# Editing an antibody against a Caulobacteraceae head decoration protein

We start with an antibody Fv that sits over a short helix and the adjoining loop of its target, a head decoration protein from Caulobacteraceae. Every structure and binding effect here comes from computation rather than measurement.

The target: MSIITGEAEAAYEDFAEDFEDGVLTVPGEATSDGQGGWVPGAPVTHDCKALVTDYSDYRRISLGIPATDRQVLVLGGSLPAGVIPAKGHKITAPDPSNGGAMRTFDVIAKTGDPASALYKLQAS

The starting design: VH: EVQLVESGPALVKPTQTLTLTCSFSGFSLDSDDVALSWIRQPPGKALEWLALIDVIDDKTYITYSSSLKTRLTISKDTSKSQVVLTMTNMDPVDTATYYCARIRIGIITGTFGLDLWGRGTLVTVSS VL: QPVLTQPPSASGTPGQRVTISCSGSSSNIGGFRVSWYQQVPGTAPKLLIYGNNKRASGVPDRFSGSKSATSASLAISGLQSEDEADYYCAAADSSLGEPFVFGGGTKLTVL

Co-folded model of the target and the binder:
Amino acid sequence: MSIITGEAEAAYEDFAEDFEDGVLTVPGEATSDGQGGWVPGAPVTHDCKALVTDYSDYRRISLGIPATDRQVLVLGGSLPAGVIPAKGHKITAPDPSNGGAMRTFDVIAKTGDPASALYKLQAS
Amino acid sequence: EVQLVESGPALVKPTQTLTLTCSFSGFSLDSDDVALSWIRQPPGKALEWLALIDVIDDKTYITYSSSLKTRLTISKDTSKSQVVLTMTNMDPVDTATYYCARIRIGIITGTFGLDLWGRGTLVTVSS
Amino acid sequence: QPVLTQPPSASGTPGQRVTISCSGSSSNIGGFRVSWYQQVPGTAPKLLIYGNNKRASGVPDRFSGSKSATSASLAISGLQSEDEADYYCAAADSSLGEPFVFGGGTKLTVL
């Protein structure tokens, strides 16, 4: 069984319909106010498919993941070309631990998926 | 067919370094959905966790028992599907059965415990 | 002393329900999920329960787990002679920085 990338990608495709409608929010670029200060640009939103999951307890310990953080999976193919989640973005998705209510998380980190089929976000 | 097999010496003299090998098959340690751990059990006594090795995004993460960490080193050899534990300065109180065990992490289903264990290898420390 | 405290022994007769307790603290059971392991003498441990209350594959539904505050419990209903074994609880511990700390084990005798 090839298990490094091919089987993991195939498993994600098998679960693609279990992902929920979500929104990735990208902060706008700051612009000058003409007086030596800055104003934030308008945020840009992108629809996506996301799944709010949890971290294993052992990985919380070994990686120092705070108890308040969740793992949010985002299907790479559900985002427009060139839109890549990153630290400082926000991800909004149904939270199964709160009856499926939509919750907005701050993206703290993105762990690598070499094929970009699935983004794994540490989200607070 | 997923298996873990421990191997190493049955007898070690005090002060020597113990080297144990866990040979595994049917899964890859470089996958984000598994990790390997070493646990020991002195005869007639409780289980004691020793070390864990985990690979996430091709980066290796290692955690050791807080009480034994100065004596333990864990490493992997992915070309041989093996994990190696060394424990320095062996003492008769270190006589135990040593187990290799797997943690499975479901991509969606979350945290599992130690879901697969080898049969263990007894190491006796005696002069 | 084990980080998690279990009674050293428990007993019951076939058909009875027995429970095995596991007492911890806010740094382990209070913040993390509990797993349970069965060890038949002379064999390796086997996962019974993970995630506080979920049965591992192949484990009969007469085994159940629960957690309340800093304590956990394994219950065995309809006790059978083959349930005679040692039982261990485990959880992560944040104060030690350890992903697994085990209880001291409980020897269950049937009869």
């Amino acid at each position: 069984m090839s298990i490094i990338t091919g089987e993991a990608e195939a498993a994600y495709e098998d679960f693609a319909e279990d992902f929920e409608d979500g929104v990735l929010t990208v902060p706008g670029e700051a612009t000058s106010d003409g007086q030596g200060g800055w104003v934030p640009g308008a945020p840009v939103t992108h629809d996506c498919k996301a799944l709010v999951t949890d971290y294993s307890d052992y990985r919380r310990i070994s990686l120092g993941i705070p108890a308040t953080d969740r793992q949010v999976l985002v299907l790479g193919g559900s985002l427009p070309a060139g839109v890549i989640p990153a630290k400082g973005h926000k991800i909004t998705a149904p939270d199964p631990s709160n009856g499926g209510a939509m919750r907005t998380f701050d993206v703290i980190a993105k762990t690598g998926d070499p094929a970009s089929a699935l983004y794994k976000l540490q989200a607070s | 067919e997923v298996q873990l097999v421990e191997s190493g010496p049955a007898l070690v003299k005090p002060t020597q370094t113990l080297t144990l090998t866990c040979s595994f098959s049917g899964f890859s340690l470089d996958s984000d959905d598994v990790a390997l751990s070493w646990i020991r059990q002195p005869p007639g006594k409780a289980l004691e966790w020793l070390a864990l090795i985990d690979v996430i995004d091709d980066k290796t993460y290692i955690t050791y028992s807080s009480s034994l960490k100065t004596r333990l080193t864990i490493s992997k050899d992915t070309s041989k599907s093996q994990v190696v534990l060394t424990m320095t300065n062996m003492d008769p109180v270190d006589t135990a059965t040593y187990y290799c065990a797997r943690i499975r992490i479901g991509i969606i289903t979350g945290t599992f415990g130690l879901d697969l264990w080898g049969r263990g290898t007894l190491v006796t420390v005696s002069s | 002393q084990p980080v998690l405290t279990q009674p050293p022994s428990a007993s019951g007769t076939p058909g009875q329900r027995v429970t095995i307790s596991c007492s911890g603290s806010s740094s382990n059971i209070g913040g993390f999920r509990v797993s349970w392991y069965q060890q038949v003498p002379g064999t390796a441990p086997k996962l019974l329960i993970y995630g506080n209350n979920k049965r591992a594959s192949g484990v009969p539904d007469r085994f159940s787990g629960s957690k309340s505050a800093t304590s956990a419990s394994l219950a065995i209903s309809g006790l059978q002679s083959e349930d005679e074994a040692d039982y261990y609880c485990a959880a992560a511990d944040s104060s030690l920085g350890e992903p697994f700390v085990f209880g001291g084990g409980t020897k269950l005798t049937v009869l």

Numbering is sequential along each chain, without an antibody scheme. Binder residues always carry VH or VL; all others are the target's.

Target Y58 lies among VH A35, VH L52, VH I103, VH I105 and VL P99. Salt bridges surround it: VH D54 to R59, VH D32 to K120, and VL R33 to target D54 and D57. Each step edits the parent, our best design so far.

## Step 1: VH G to W at position 26, T to S at 111

The pair ranks better and becomes the parent, though neither new residue steadily touches the target. VH position 111 gives up its contacts with target S56 and D57. The pose shifts, and VH D32 gains a hydrogen bond to Y12 while VH I108 bonds backbone to backbone with target D54. Any benefit seems indirect.

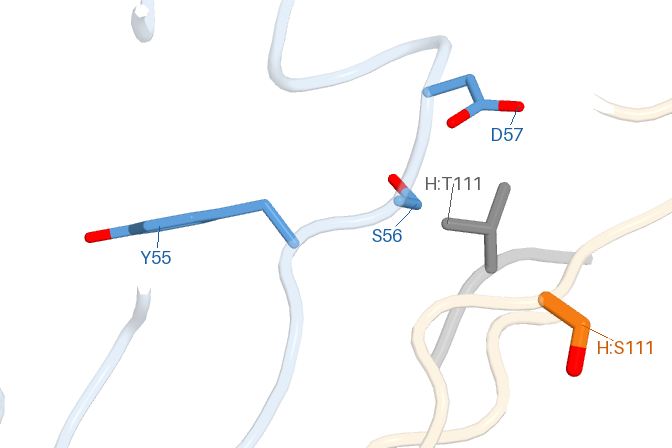
VH T to S at position 111 near target Y55, S56 and D57, with the old side chain gray, the new orange and the target blue. Dashes in these pictures mark polar contacts in a single prediction; the text follows the consensus of the predictions, so the two can differ.

## Step 2: VL F to N at position 32, R to K at 33, D to Y at 93, G to L at 97

This is a predicted loss. VL K33 stays positive but loses the salt bridge to target D57 and the bond to Y55's backbone, perhaps because lysine lacks arginine's broad, hydrogen-bonding tip. VL N32 leaves I61, which VL L97 now meets.

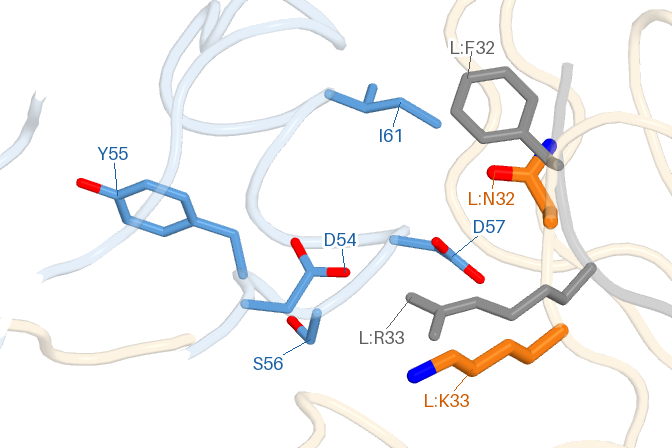
VL R to K at position 33 and F to N at 32, near target Y55, D57 and I61.

## Step 3: VH V to W at position 34, D to N at 57; VL A to N at 92, E to H at 98

The variant ranks far worse and cannot be placed reliably on the target. Neutralizing VH D57 would remove its salt bridge with K120, but we cannot single out one edit.

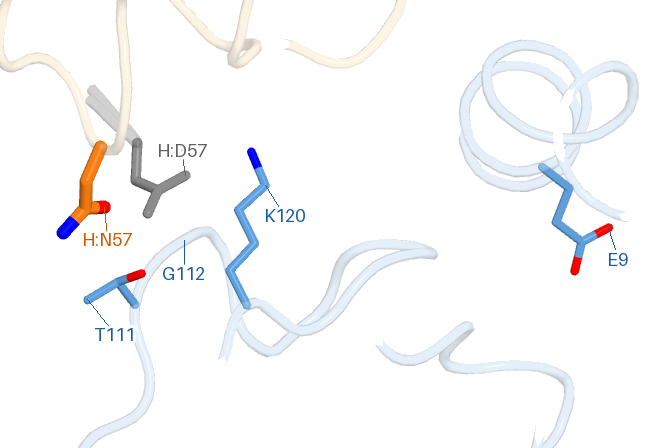
VH D to N at position 57, near target G112 and K120.

## Step 4: VH I to T at position 103, T to E at 109; VL F to Y at 32, R to Y at 33

A large predicted loss follows. VL Y33 rests against target D57 but cannot pair with its charge, and VH D57 loses its bridge to K120. VH T103 and VL Y32 keep their predecessors' partners, so the missing charge pairs are plausible causes.

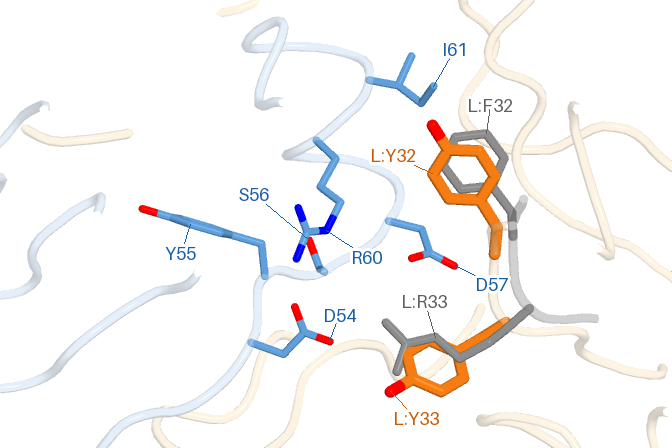
VL R to Y at position 33 and F to Y at 32, near target D57 and I61.

## Step 5: VH D to T at position 32, F to Q at 112; VL D to L at 93, E to I at 98

These edits rank far worse, leaving no trustworthy pose to inspect. In the parent, VH D32 engages Y12, R59 and K120, and VH F112 covers S56 through Y58. Disturbing both may remove too much support.

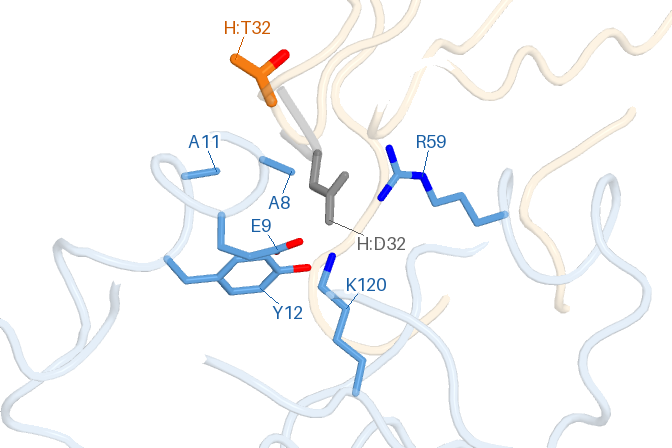
VH D to T at position 32, laid onto the parent's pose near target Y12, R59 and K120.

## Step 6: VL G to A at position 97, P to A at 99

The ranking is about level, so the parent stays. VL A99 only grazes Y58, where proline sat snugly, and VL A97 remains marginal. VH D32 also loses Y12, suggesting these contacts are dispensable.

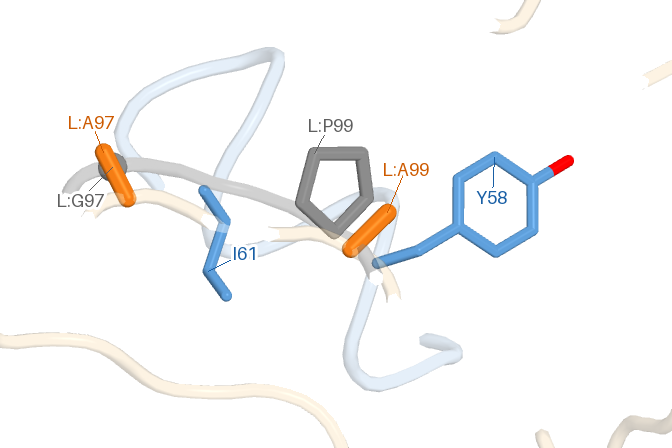
VL P to A at position 99 and G to A at 97, near target Y58 and I61.

## Step 7: VH S to A at position 31, G to E at 106, I to R at 108, F to D at 112

This brings a predicted gain, and all four edits carry forward. VH R108 keeps F15, loses target L51 and D54, and forms a salt bridge with D18. VH D112 still lies against S56 and Y58, adding a hydrogen bond to target D57's backbone that a phenyl ring cannot make. VH A31 and VH E106 make little contact, but no edit is isolated.

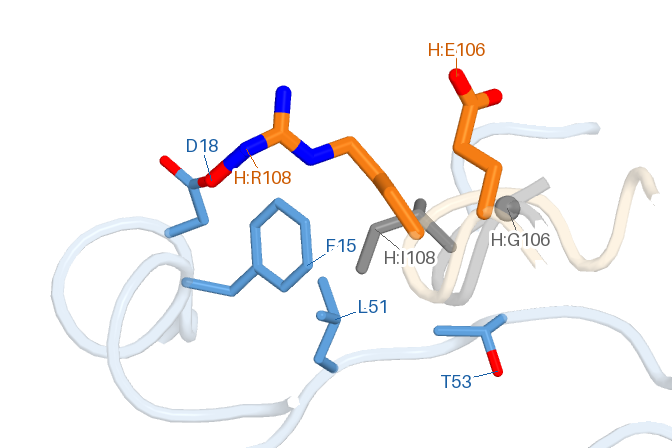
VH I to R at position 108 and G to E at 106, with target F15, D18 and L51.

## Step 8: VH A to I at position 31, D to N at 32, I to L at 107, D to L at 112

Against the new parent, this ranks far worse. VH N32 loses aspartate's whole network, including bridges to R59 and K120. VH L107 leaves Y12, and VH L112 keeps only Y58. New contacts from VH I31 to A11 and F15, and from VH D33 to K120, apparently cannot compensate.

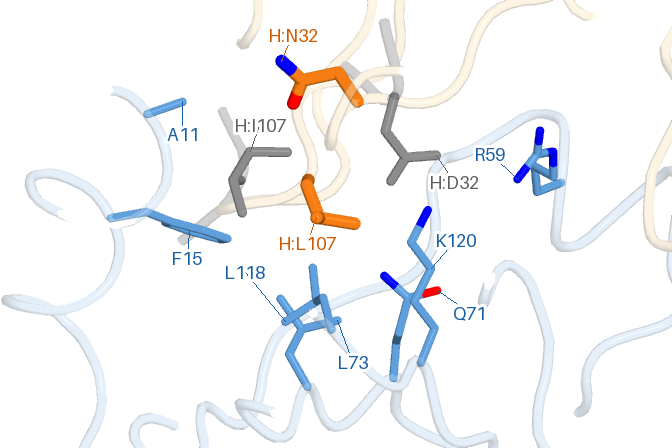
VH I to L at position 107 and D to N at 32, near target F15, R59 and K120.

## Step 9: VH A to S at position 31, E to G at 106, S to T at 111, D to E at 112

The result ranks worse. The longer VH E112 adds hydrogen bonds to S56 and Y58's backbone, but brings its negative charge near target D57. Repulsion may contribute, as may the bridge from VH D32 to R59, lost as the pose shifts.

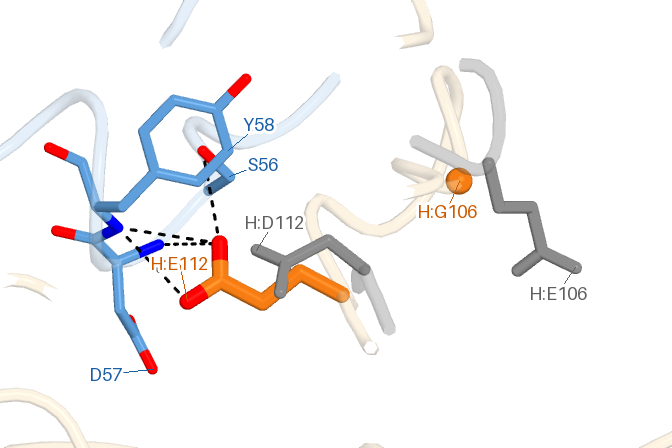
VH D to E at position 112 and E to G at 106, with target S56, D57 and Y58.

## Step 10: VH S to D at position 28, I to E at 105, D to Y at 112; VL F to I at 32

Here we see a predicted loss. VH E105 gains hydrogen bonds and a bridge to R59, though burying a charge beside Y58 may cost more than they repay. Meanwhile VH Y112 loses the bond to target D57's backbone, VH D28 leaves E7, and VL I32 leaves I61.

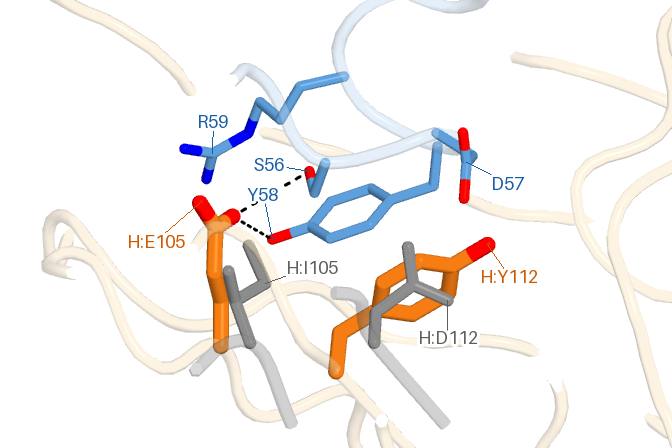
VH I to E at position 105 and D to Y at 112, near target S56 through R59.

## Step 11: VH D to E at position 33, R to Y at 108

The ranking hardly moves, and we keep the parent. VH Y108 trades the D18 salt bridge for hydrogen bonds and broader packing, while VH E33 reaches K120. VH D32 loses Y12 and its bridge to R59, possibly offsetting those additions.

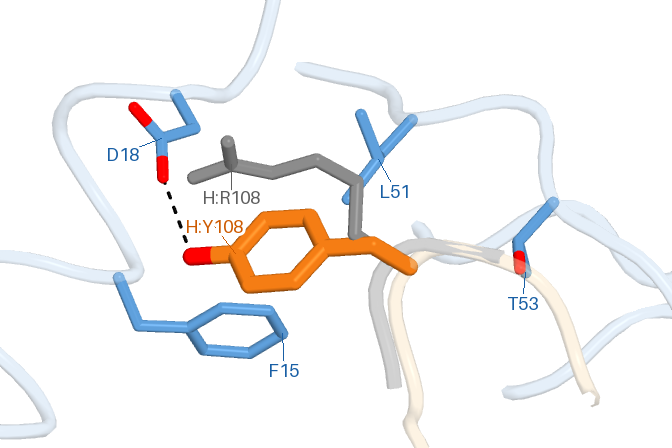
VH R to Y at position 108, near target F15, D18 and L51.

## Step 12: VH R to I at position 108, T to D at 109

Neither a gain nor a loss is predicted, so the parent stands. VH I108 lies against F15, D18 and L51, and its backbone bonds to T53, as does that of VH D109. These contacts may balance the lost salt bridges to target D18, D54 and R59.

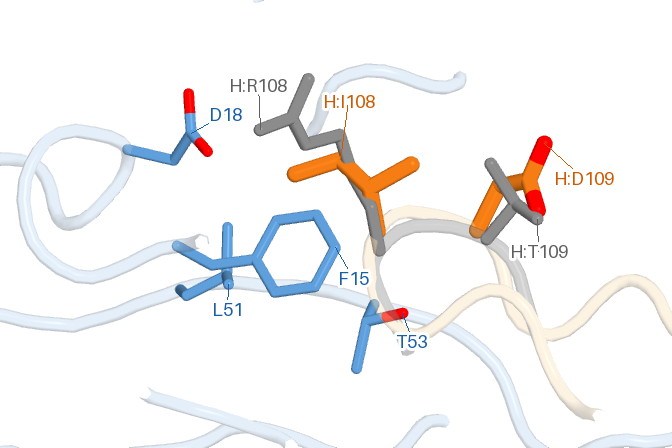
VH R to I at position 108 and T to D at 109, near target F15, D18 and T53.

## Step 13: VH A to V at position 35; VL R to N at 33

This pair ranks worse. VH V35 still meets Y58, but the short, neutral VL N33 loses the bridges to target D54 and D57 and the bond to Y55. That makes the VL edit the likelier cause.

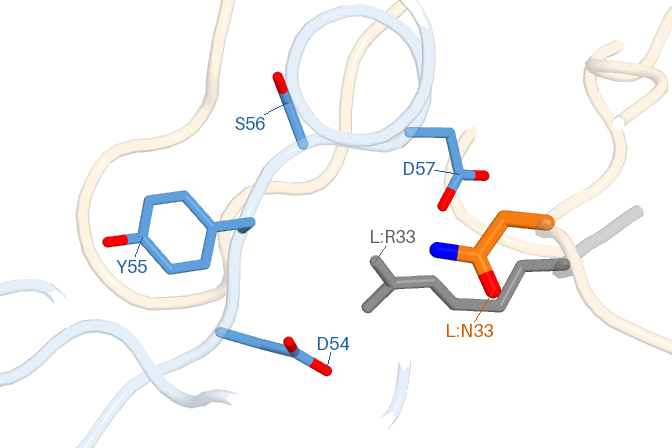
VL R to N at position 33, near target D54, Y55 and D57.

## Step 14: VH K to L at position 59, R to I at 108

The variant roughly ties, and is not kept. VH position 59 makes no lasting contact either way. VH I108 keeps F15 and exchanges the D18 bridge for packing against L51, suggesting that either arrangement serves.

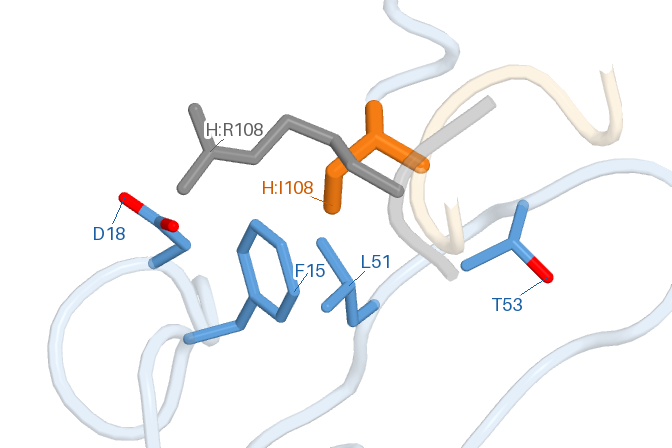
VH R to I at position 108, near target F15, D18 and L51.

## Step 15: VH S to D at position 28, D to E at 54, I to Y at 105, G to Y at 110

Together they give a predicted loss. VH Y105 leaves Y58 and R59 for target D54 and Y55, and VH Y110 settles against T53 and target D54. VH E54 keeps its bridge, but VH D28 loses E7 and VH D32 loses hydrogen bonds. The bulky rings may be displacing the binder.

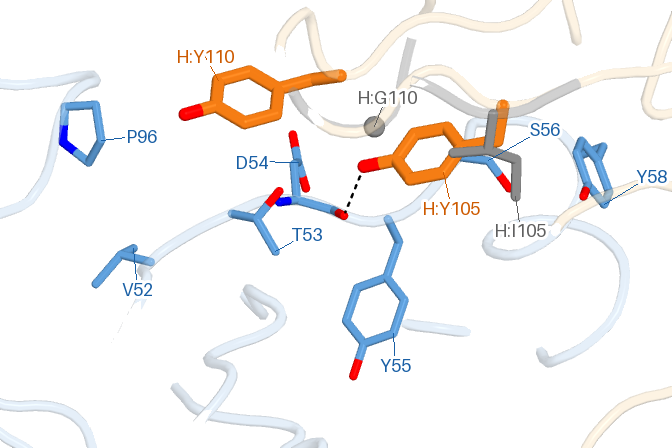
VH I to Y at position 105 and G to Y at 110, near target T53, D54, Y55 and Y58.

## Step 16: VH D to T at position 33; VL F to Y at 32

The rank is essentially unchanged, and the parent remains. VL Y32 covers target D57 and I61 as phenylalanine does, so the hydroxyl seems tolerated. VH T33 loosens contact with A11, while backbone bonds to T53 appear elsewhere.

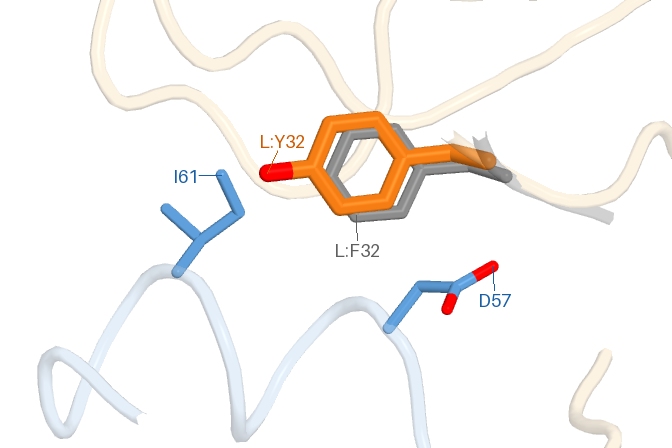
VL F to Y at position 32, near target D57 and I61.

## Step 17: VH D to W at position 57, R to E at 108; VL A to E at 92, D to I at 93

The predicted loss is large. VH W57 spreads over T111 through D113 but forfeits the K120 bridge and the G112 hydrogen bond. VH E108 approaches D18, and VL E92 approaches target D57, probably adding repulsion at both places.

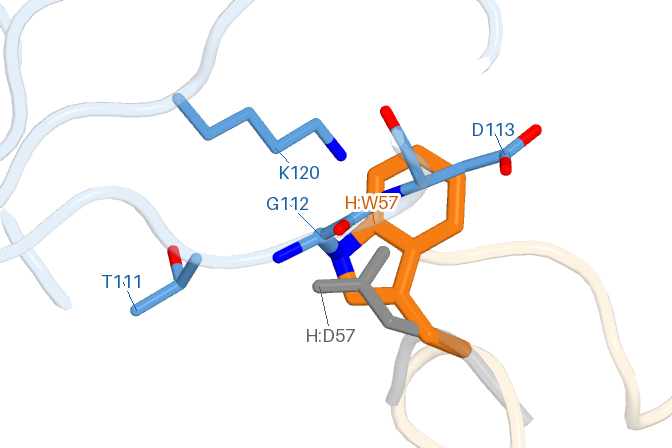
VH D to W at position 57, near target T111, G112, D113 and K120.

## The final design and what the predictions favor

The best design comes from step 7. Its edits are all in VH: G to W at position 26, S to A at 31, G to E at 106, I to R at 108, T to S at 111 and F to D at 112. It ranks far better than the start, with moderate confidence in its predicted interface.

Its sequence: VH: EVQLVESGPALVKPTQTLTLTCSFSWFSLDADDVALSWIRQPPGKALEWLALIDVIDDKTYITYSSSLKTRLTISKDTSKSQVVLTMTNMDPVDTATYYCARIRIEIRTGSDGLDLWGRGTLVTVSS VL: QPVLTQPPSASGTPGQRVTISCSGSSSNIGGFRVSWYQQVPGTAPKLLIYGNNKRASGVPDRFSGSKSATSASLAISGLQSEDEADYYCAAADSSLGEPFVFGGGTKLTVL

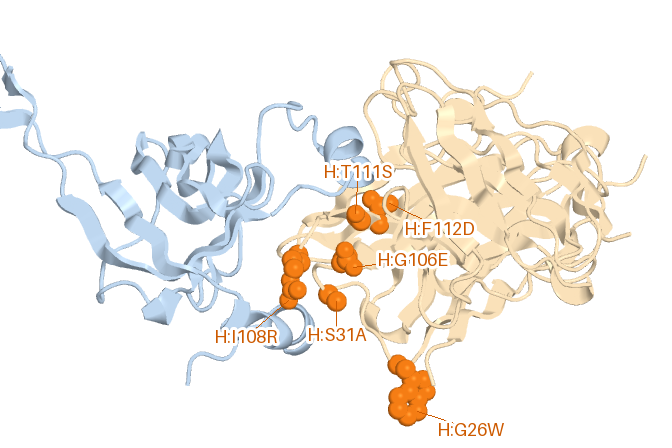
The final complex, with the target pale blue, the binder pale orange and side chains that differ from the start as orange spheres.

So what does this target want? Edits always come in groups here, so the lessons are inferences. The predictions favor nonpolar side chains around Y58, notably VH I103 and VH I105, ringed by complementary charges. VL R33 faces target D54 and D57, while the acidic VH D32, VH D54 and VH D57 serve R59 and K120 between them.

There is some freedom. VH position 108 accepts arginine, isoleucine or tyrosine, each lying against F15. VL position 32 accepts phenylalanine or tyrosine. At VH position 112, aspartate and phenylalanine both appear in parents.

The predictions argue against replacing VL R33, neutralizing VH D32 or VH D57, putting charge or bulk at VH position 105, and extending glutamates toward target D18 or D57.